The starting design was an antibody Fv set against a heme-binding protein from Pseudomonadota.

Target: MMTLTLEQARRAVDCALELADTRYTQRPLSAAVCDAHGELLSFARMDNAKLLTIELTQRKARTSSRLGCTTQAFLQRLQKESLDISYFADPRFTALPGGVPILHNGKCLGAVAVGGLSAQEDHDAAMAVAECLLKEIAE

Starting heavy (VH) and light (VL) chains: VH: QVQLVQSGAEVKKPGSSVKVSCKASGGNFLYALFSWVRQAPGQGLEWMGGIFPVDGVTNYAQKFQGRVTITADESSAYMELSSLRSEDTAVYYCATFKYRVDNTADNYWGQGTLVTVSS VL: DIQMTQSPSTLSASVGDRVTITCRASQNIDDYLAWYQQKPGKAPNLLIYKASNLQTGVPSRFSGSGSGTEFTLTISSLQPDDLATYYCQQLLFIPTFGQGTKVEVK

The two are predicted to dock like this:
């Protein structure tokens, strides 16, 4: 049975922190990784990251894992179908971009999320972190 | 090695549609952005739209809204352009972007597909 | 959409010359700018990403600079292999290209 380990989740958070330094210098972020159930495995926030991102980043990871899609895709779906997020019956969901699922062999192993940048930047960063984590799984 | 291989050249009449395919190999493209970029004879590059295979989310350039449809699976992307006009005669490229944590990017292009629209 | 304006449209230079190409964005794009080289009959190749980062395998005579709305691609000593058309592209929003700069032999 393949599941994300704590070791893998911690490395994914480290990838996000490295990416912040190499790509988004001077802009603090938060990073979260959750398991296939949407429950937190690892979280870090950079110094001076907005406190709002503590909860929001974790919600992005939870939402992405539970739905098996990016939170960007979820936002587009809500808008296109004129749905209210409350219809999904999870008060800890968010549609803010920045959550990305970890898909391996057609199964969702969990999700990673980034918060604290712009919406598009959070999404792009989380996509890079997801690829970083997938590389660790393949090794 | 990563390779993007596109479908062959097409000759079309005005008003019809064309669908161009792009198959990627030599890596994992689930989290990559697939883009379609065209170039009319003697002209510059024009981004048409893109898709992320991981969830099928698309974005289209305003000029092509309503005429272009991009789809993908894990290793292939498809672009369909409808209501063709003679000014749509161009080479159509697919391209992918991979993001790396070390601040490097992988960028790969297909060989291009000539679409000729003539009456 | 963000408009990208390159200058010059055509540039004549001799082998060994320093070549400078500029790109102006219609609004602030921070450093979300890429430079591409395209030779006739070929697909474009990425030279520079994030305004100033040299892509792997690209010769060190190429460099990029700028942020915000003004960006520069520099070739420190033009080589015969560098005769091509160059494009900038912003990647902050719906990606748009500049119109291109053709570098020709003087």
């Amino acid at each position: 049975m393949m599941t994300l380990t704590l070791e893998q989740a911690r490395r994914a958070v480290d990838c996000a922190l490295e990416l912040a330094d190499t790509r988004y210098t001077q802009r603090p972020l938060s990073a979260a990784v959750c398991d296939a159930h949407g429950e937190l495995l690892s979280f870090a926030r950079m110094d001076n990251a907005k406190l709002l991102t503590i909860e929001l980043t974790q919600r992005k990871a939870r939402t992405s894992s539970r739905l098996g899609c990016t939170t960007q895709a979820f936002l587009q779906r809500l808008q296109k179908e004129s749905l209210d997020i409350s219809y999904f019956a999870d008060p800890r969901f968010t549609a803010l971009p920045g959550g990305v699922p970890i898909l391996h062999n057609g199964k969702c192993l969990g999700a990673v999320a980034v918060g604290g940048l712009s919406a598009q930047e959070d999404h792009d960063a989380a996509m890079a972190v997801a690829e970083c984590l997938l590389k660790e799984i393949a090794e | 090695q990563v390779q993007l291989v596109q479908s062959g050249a097409e000759v079309k009449k005005p008003g019809s549609s064309v669908k161009v395919s792009c198959k990627a190999s030599g890596g994992n493209f689930l989290y990559a952005l697939f883009s379609w970029v065209r170039q009319a004879p003697g002209q510059g590059l024009e981004w048409m739209g893109g898709i992320f295979p991981v969830d099928g989310v698309t974005n289209y350039a305003q000029k092509f809204q309503g005429r272009v449809t991009i789809t993908a699976d894990e290793s292939s992307a498809y672009m369909e352009l409808s209501s063709l006009r003679s000014e749509d005669t161009a080479v159509y490229y697919c391209a992918t972007f991979k993001y790396r944590v070390d601040n490097t990017a992988d960028n790969y292009w297909g060989q291009g597909t000539l679409v000729t629209v003539s009456s | 959409d963000i408009q990208m304006t390159q200058s010059p449209s055509t540039l004549s230079a001799s082998v060994g010359d320093r070549v400078t190409i500029t790109c102006r964005a219609s609004q602030n794009i921070d450093d979300y700018l890429a430079w591409y080289q395209q030779k006739p009959g070929k697909a474009p190749n990425l030279l520079i990403y994030k305004a100033s980062n040299l892509q792997t395998g690209v010769p060190s005579r190429f460099s990029g600079s700028g942020s915000g709305t003004e960006f520069t691609l520099t070739i420190s000593s033009l080589q015969p292999d560098d005769l091509a058309t160059y494009y900038c592209q912003q990647l902050l929003f719906i990606p748009t290209f500049g119109q291109g700069t053709k570098v020709e032999v003087k």

Residues are numbered sequentially along each chain, without an antibody numbering scheme. All structures were modelled, and each effect on binding is a prediction from the modelled interface, with nothing measured.

Heavy CDR-H1 and CDR-H2 lay across a target strand (V100 to L103) and the neighbouring helix carrying M127, reaching as far as target T70 and Q76. Heavy CDR-H3 rested near target C15, T22 and R23, while the light chain met target E121 and R23.

## Candidate 1: heavy 31, 52 and 103

The first candidate combined heavy Y31→P, F52→P and N103→K. Y31 had packed against target V100, M127, A130, E131 and L134 and hydrogen-bonded to the backbone of target P101 and L103. F52 had touched target M127, and N103 target T22.

Predicted affinity fell sharply, and no reliable pose emerged. Proline removes the aromatic rings and constrains the loop backbone, but the three effects could not be separated.

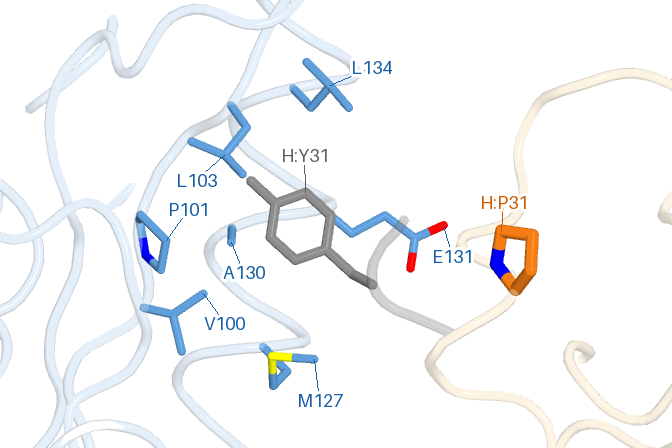
Heavy Y31→P laid onto the earlier pose near target V100, P101, L103 and M127, with the old side chain gray, the new one orange and target residues blue. These views use one predicted model apiece and draw its polar contacts as dashes; a bond that most other predictions lack is treated as absent in the text.

## Candidate 2: heavy 98

Heavy K98→Y replaced a CDR-H3 lysine that only grazed target E131.

Predicted affinity was essentially unchanged, and the starting design remained the running best. The tyrosine packed against E131 and heavy R100 gained a backbone hydrogen bond to target R23, but heavy V101 lost contact with target E18 and its bond to T22. Gains and losses may have cancelled.

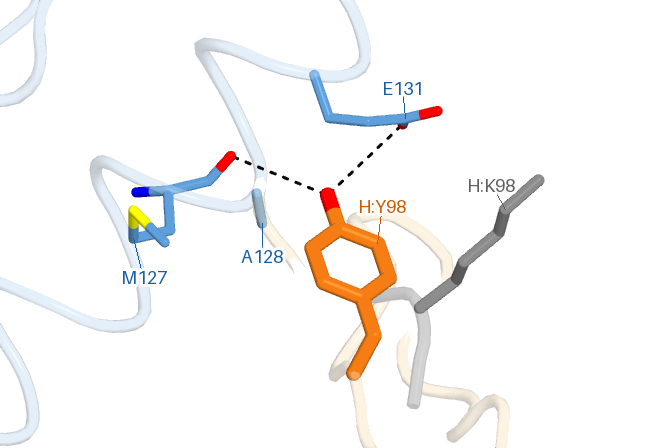
Heavy K98→Y beside target M127, A128 and E131.

## Candidate 3: heavy 31

Heavy Y31→E exchanged the tyrosine lying between the target's strand and helix for an acid.

The predicted effect was strongly negative, and the binder could not be placed with confidence. A carboxylate probably suits this largely nonpolar pocket poorly, especially beside target E131.

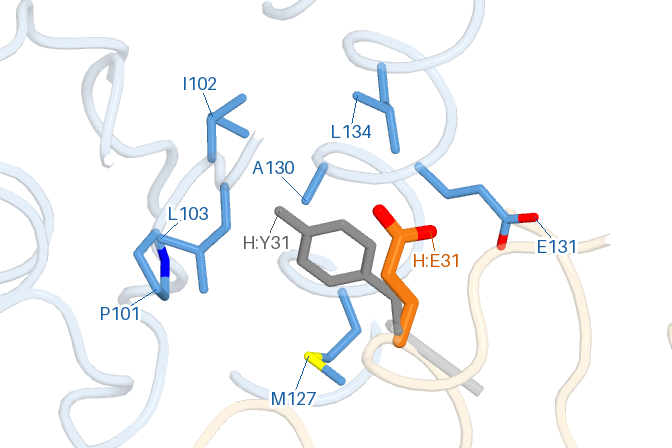
Heavy Y31→E laid onto the earlier pose among target P101, L103, M127 and E131.

## Candidate 4: heavy 31 and 54, light 50

Heavy Y31→R came with heavy V54→I and light K50→R. Y31 had occupied its pocket, V54 had touched target L103 and M127, and K50 had hydrogen-bonded to the backbone of target R23.

Predicted affinity was much lower, with no dependable pose. Although arginine is long and can donate hydrogen bonds, losing the tyrosine could alone account for this, leaving the other substitutions unjudged.

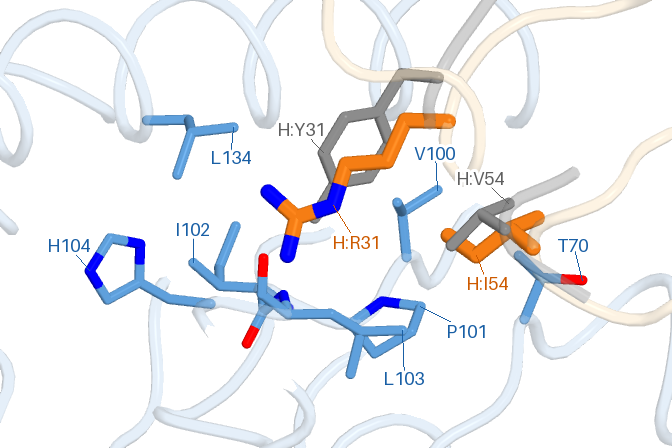
Heavy Y31→R and V54→I laid onto the earlier pose near target T70, P101, L103 and L134.

## Candidate 5: heavy 28, 30 and 55

The substitutions were heavy N28→D, L30→D and D55→S. N28 and L30 had brushed target L134 and L103, respectively. D55 had hydrogen-bonded to target T70 and packed against T70 and A73.

Predicted affinity decreased steeply, and the pose became uncertain. Two new acids beside hydrophobic target residues may have been costly, as may shortening the partner of T70.

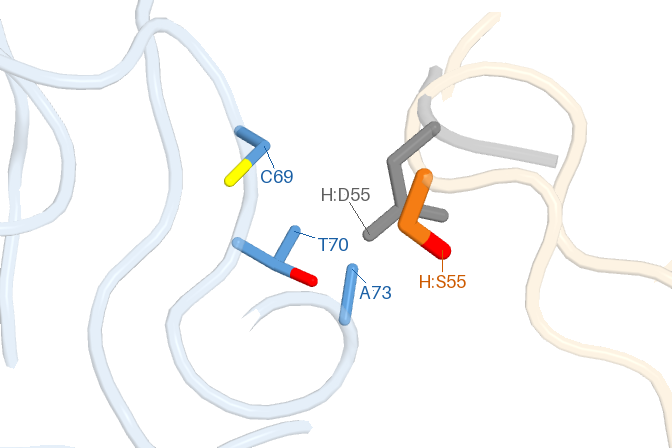
Heavy D55→S laid onto the earlier pose beside target C69, T70 and A73.

## Candidate 6: heavy 100

Heavy R100→K kept the positive charge of a CDR-H3 residue that had only slight contact with target L19.

Predicted affinity rose greatly, making this the running best. K100 formed a backbone hydrogen bond to target R23. Heavy V101 moved from target E18 and L19 toward V129, heavy Y99 reached target D124, and heavy D55 shifted its packing from target T70 to C69. The slimmer lysine may have let the loop settle differently. The backbone bond is an insufficient explanation, since it had also appeared in candidate 2.

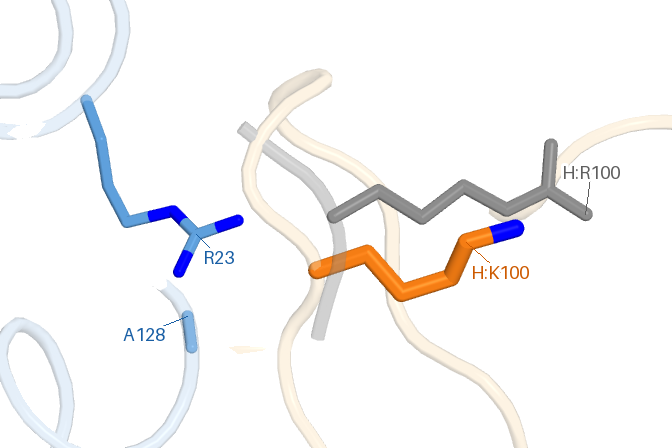
Heavy R100→K with target R23 and A128.

## Candidate 7: light 93

Light F93→W enlarged a CDR-L3 residue that had no lasting contact with the target.

Predicted affinity was far below that of the running best. The tryptophan touched target Q120, while heavy V101 lost target V129. The larger ring may have fitted awkwardly in these surroundings, though the contacts hardly explain so large a change.

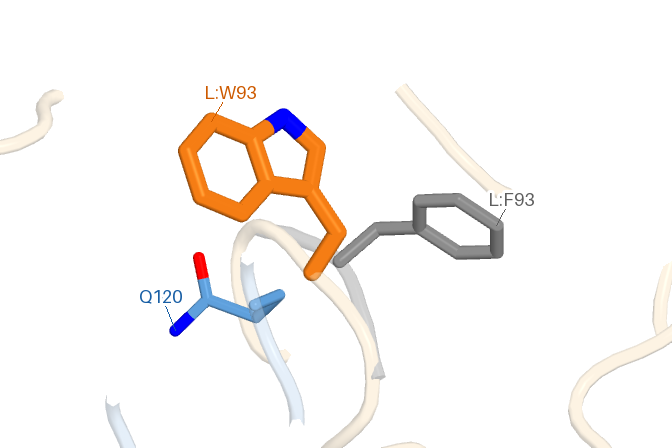
Light F93→W beside target Q120, with the old binder laid onto the new pose.

## Candidate 8: heavy 31

Heavy Y31→F removed just the hydroxyl from the residue that packed on target M127 and bonded to the backbone of target P101 and L103.

The predicted effect was large and negative, and no trustworthy pose remained. Because the ring was retained, the result suggests that the hydroxyl's hydrogen bonds to the strand were central to recognition.

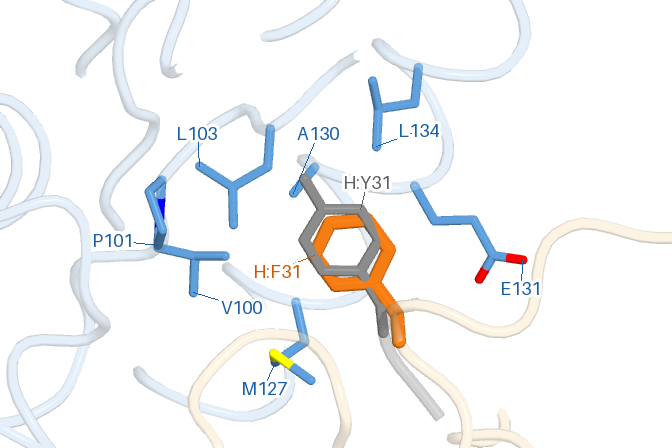
Heavy Y31→F among target V100, P101, L103, M127 and L134.

## Candidate 9: heavy 54

Heavy V54→L lengthened a CDR-H2 side chain that now lay against target P101, L103 and M127.

Predicted affinity fell a long way. Leucine kept L103 and M127 but lost P101. Heavy D55 also left target C69, heavy V101 left target V129, and light Y32 left target Q120, while light D30 came near the like-charged target E121. Extra bulk in a snug site probably displaced the whole Fv a little.

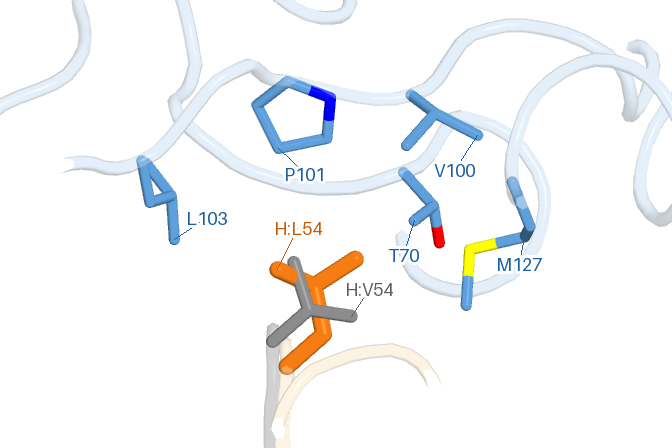
Heavy V54→L near target T70, P101, L103 and M127.

## Candidate 10: heavy 28 and 31, light 50

This candidate joined heavy N28→E and Y31→L with light K50→G. N28 had skimmed target E131 and L134, Y31 had filled the pocket beside the strand, and K50 had by now formed a salt bridge with target E121.

Predicted affinity was much lower, and the binder found no convincing placement. Leucine, like phenylalanine, cannot supply the tyrosine's hydrogen bonds. The lost salt bridge and added acid may also have contributed.

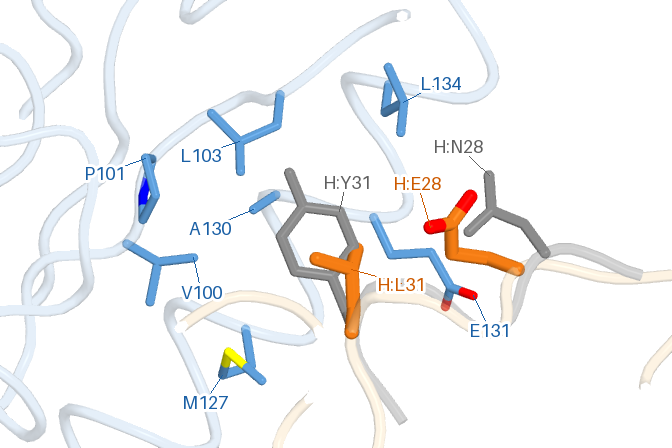
Heavy Y31→L and N28→E laid onto the earlier pose near target M127, E131 and L134.

## Candidate 11: heavy 99 and 103, light 50

Heavy Y99→W and N103→Q accompanied light K50→Y. Y99 had packed on target R23 and D124, N103 had packed and hydrogen-bonded with target T22 and R23, and K50 had paired with target E121.

Predicted affinity decreased. W99 merely grazed target A128, and Q103 held T22 but not R23. Light Y50 packed against and bonded to R23, giving up the salt bridge, and heavy K100 lost its bond to R23. The new contacts apparently did not repay those lost.

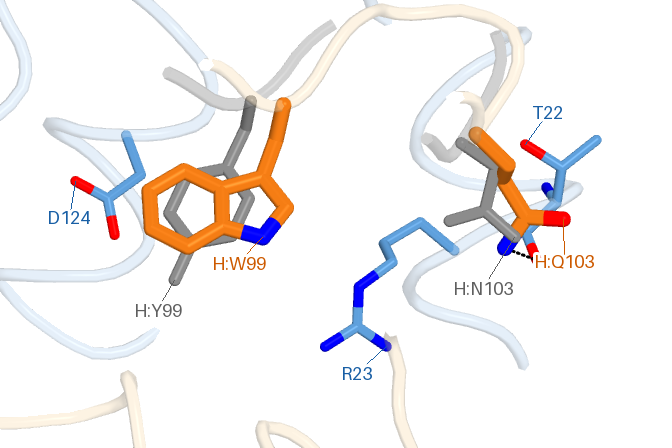
Heavy N103→Q and Y99→W near target T22, R23 and D124.

## Candidate 12: heavy 52 and 57, light 30

Here heavy F52→Y and V57→A were combined with light D30→S. F52 had touched target M127 and V57 target A73, while D30 had no persistent partner.

The predicted effect was positive, and this became the running best. Y52 and A57 kept the same partners, and S30 lightly touched target E121. Removing an acid near E121 may have eased repulsion, but no single substitution could be credited.

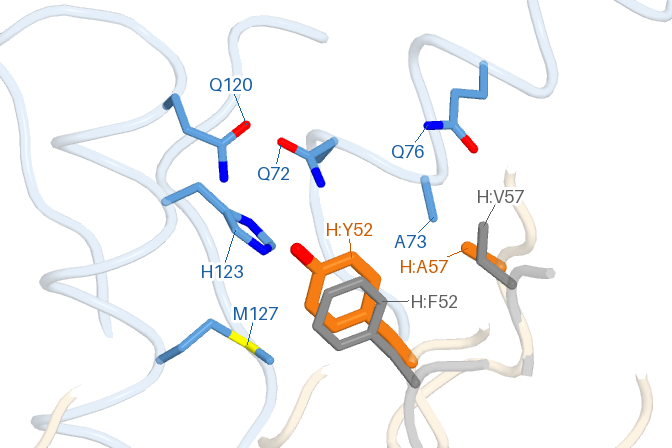
Heavy F52→Y and V57→A near target A73, Q76 and M127.

## Candidate 13: heavy 103, light 91 and 93

Heavy N103→G was made together with light L91→Q and F93→W. N103 had packed and hydrogen-bonded with target T22 and R23, L91 had scarcely reached target Q120, and F93 had no stable contact.

Predicted affinity increased, and all three substitutions entered the running best. W93 packed against target Q72, P97, A119, Q120 and H123, and both Q91 and W93 made backbone hydrogen bonds to Q120. Heavy G103 made one to target R23, while heavy K100 lost its own. Given candidate 7, the tryptophan's fit seemed to depend on the other substitutions made here or in candidate 12.

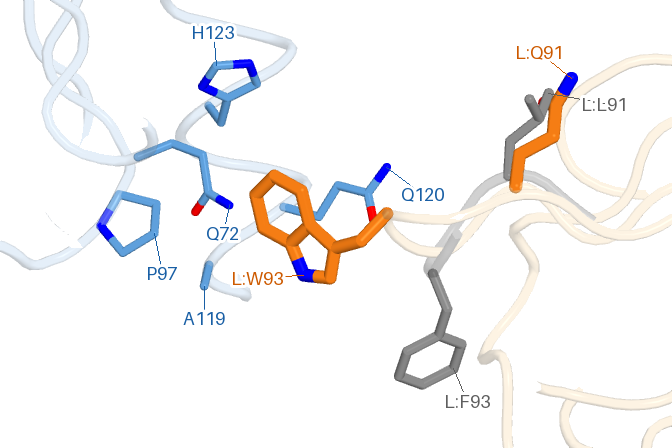
Light F93→W and L91→Q with target Q72, P97, A119, Q120 and H123.

## Candidate 14: heavy 52, light 93 and 94

Heavy Y52→F was paired with light W93→Y and I94→V. Y52 had touched target M127, W93 had covered the patch around target Q120, and I94 had no regular partner.

Predicted affinity held about level, so the running best stayed. F52 retained M127, neither Y93 nor V94 made lasting contact, and light L92 picked up Q120. The tryptophan's broad packing thus appeared dispensable in this combination.

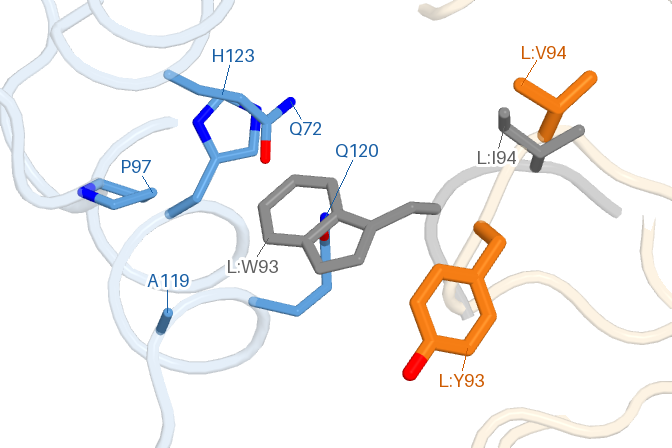
Light W93→Y and I94→V near target Q72, P97, Q120 and H123.

## Candidate 15: light 53

Light N53→S shortened a CDR-L2 residue with no consistent target contact.

Predicted affinity was lower. The serine made no steady contact either. Heavy L30 lost target L103, light Y32 lost a bond to the backbone of target E121, and light W93 lost target Q72, although heavy D55 and V101 gained some packing. Any effect was probably indirect, and the contacts do not reveal its cause.

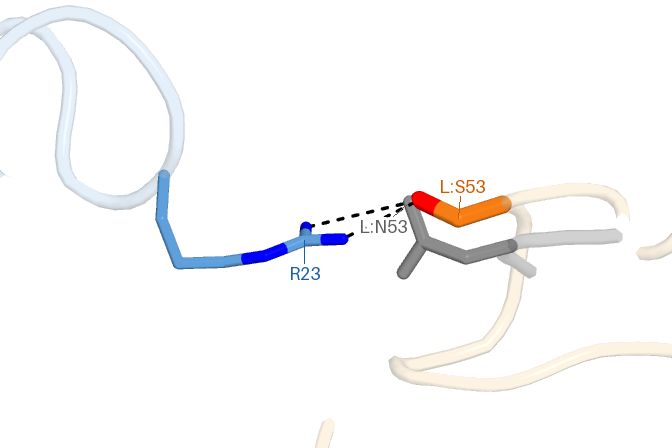
Light N53→S with target R23.

## The final design and what the target wants

Candidate 13 was the overall best, with a confidently modelled interface and far higher predicted affinity than the start. It carried heavy F52→Y, V57→A, R100→K and N103→G, and light D30→S, L91→Q and F93→W.

Final sequences: VH: QVQLVQSGAEVKKPGSSVKVSCKASGGNFLYALFSWVRQAPGQGLEWMGGIYPVDGATNYAQKFQGRVTITADESSAYMELSSLRSEDTAVYYCATFKYKVDGTADNYWGQGTLVTVSS VL: DIQMTQSPSTLSASVGDRVTITCRASQNISDYLAWYQQKPGKAPNLLIYKASNLQTGVPSRFSGSGSGTEFTLTISSLQPDDLATYYCQQQLWIPTFGQGTKVEVK

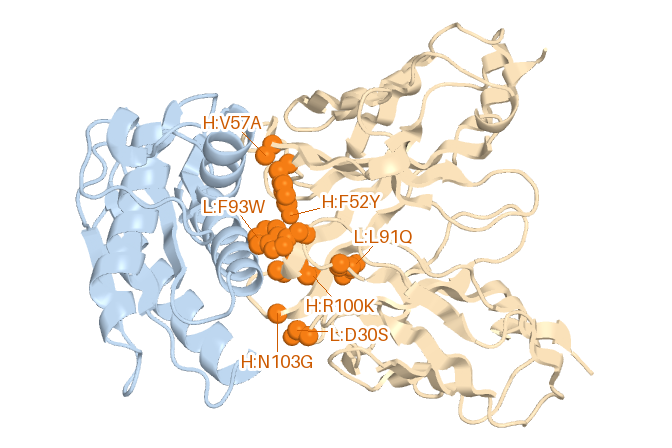
The final complex, with the target pale blue, the binder pale orange and side chains that differ from the start as orange spheres.

Above all, the predictions favor tyrosine at heavy 31, its ring against target V100, M127 and L134 and its hydroxyl available to the backbone of target P101 and L103. Every candidate that replaced it lost a reliable pose. Beside it they favor compact valine at heavy 54, and in CDR-H3 lysine over arginine at heavy 100.

The best models also kept an aromatic ring at heavy 52 on target M127, heavy D55 bonded to target T70, heavy Y99 on target D124, and heavy V101 against target C15, V129 and C132. Light K50 paired with target E121, and light Y32 and Q91 engaged the helix around target Q120. These preferences are less certain, since none was tested alone. Tryptophan at light 93 was favored only alongside other substitutions.

The predictions argue against added bulk at heavy 54 and serine at light 53 and, more tentatively, against acids at heavy 28 and 30 or near target E121.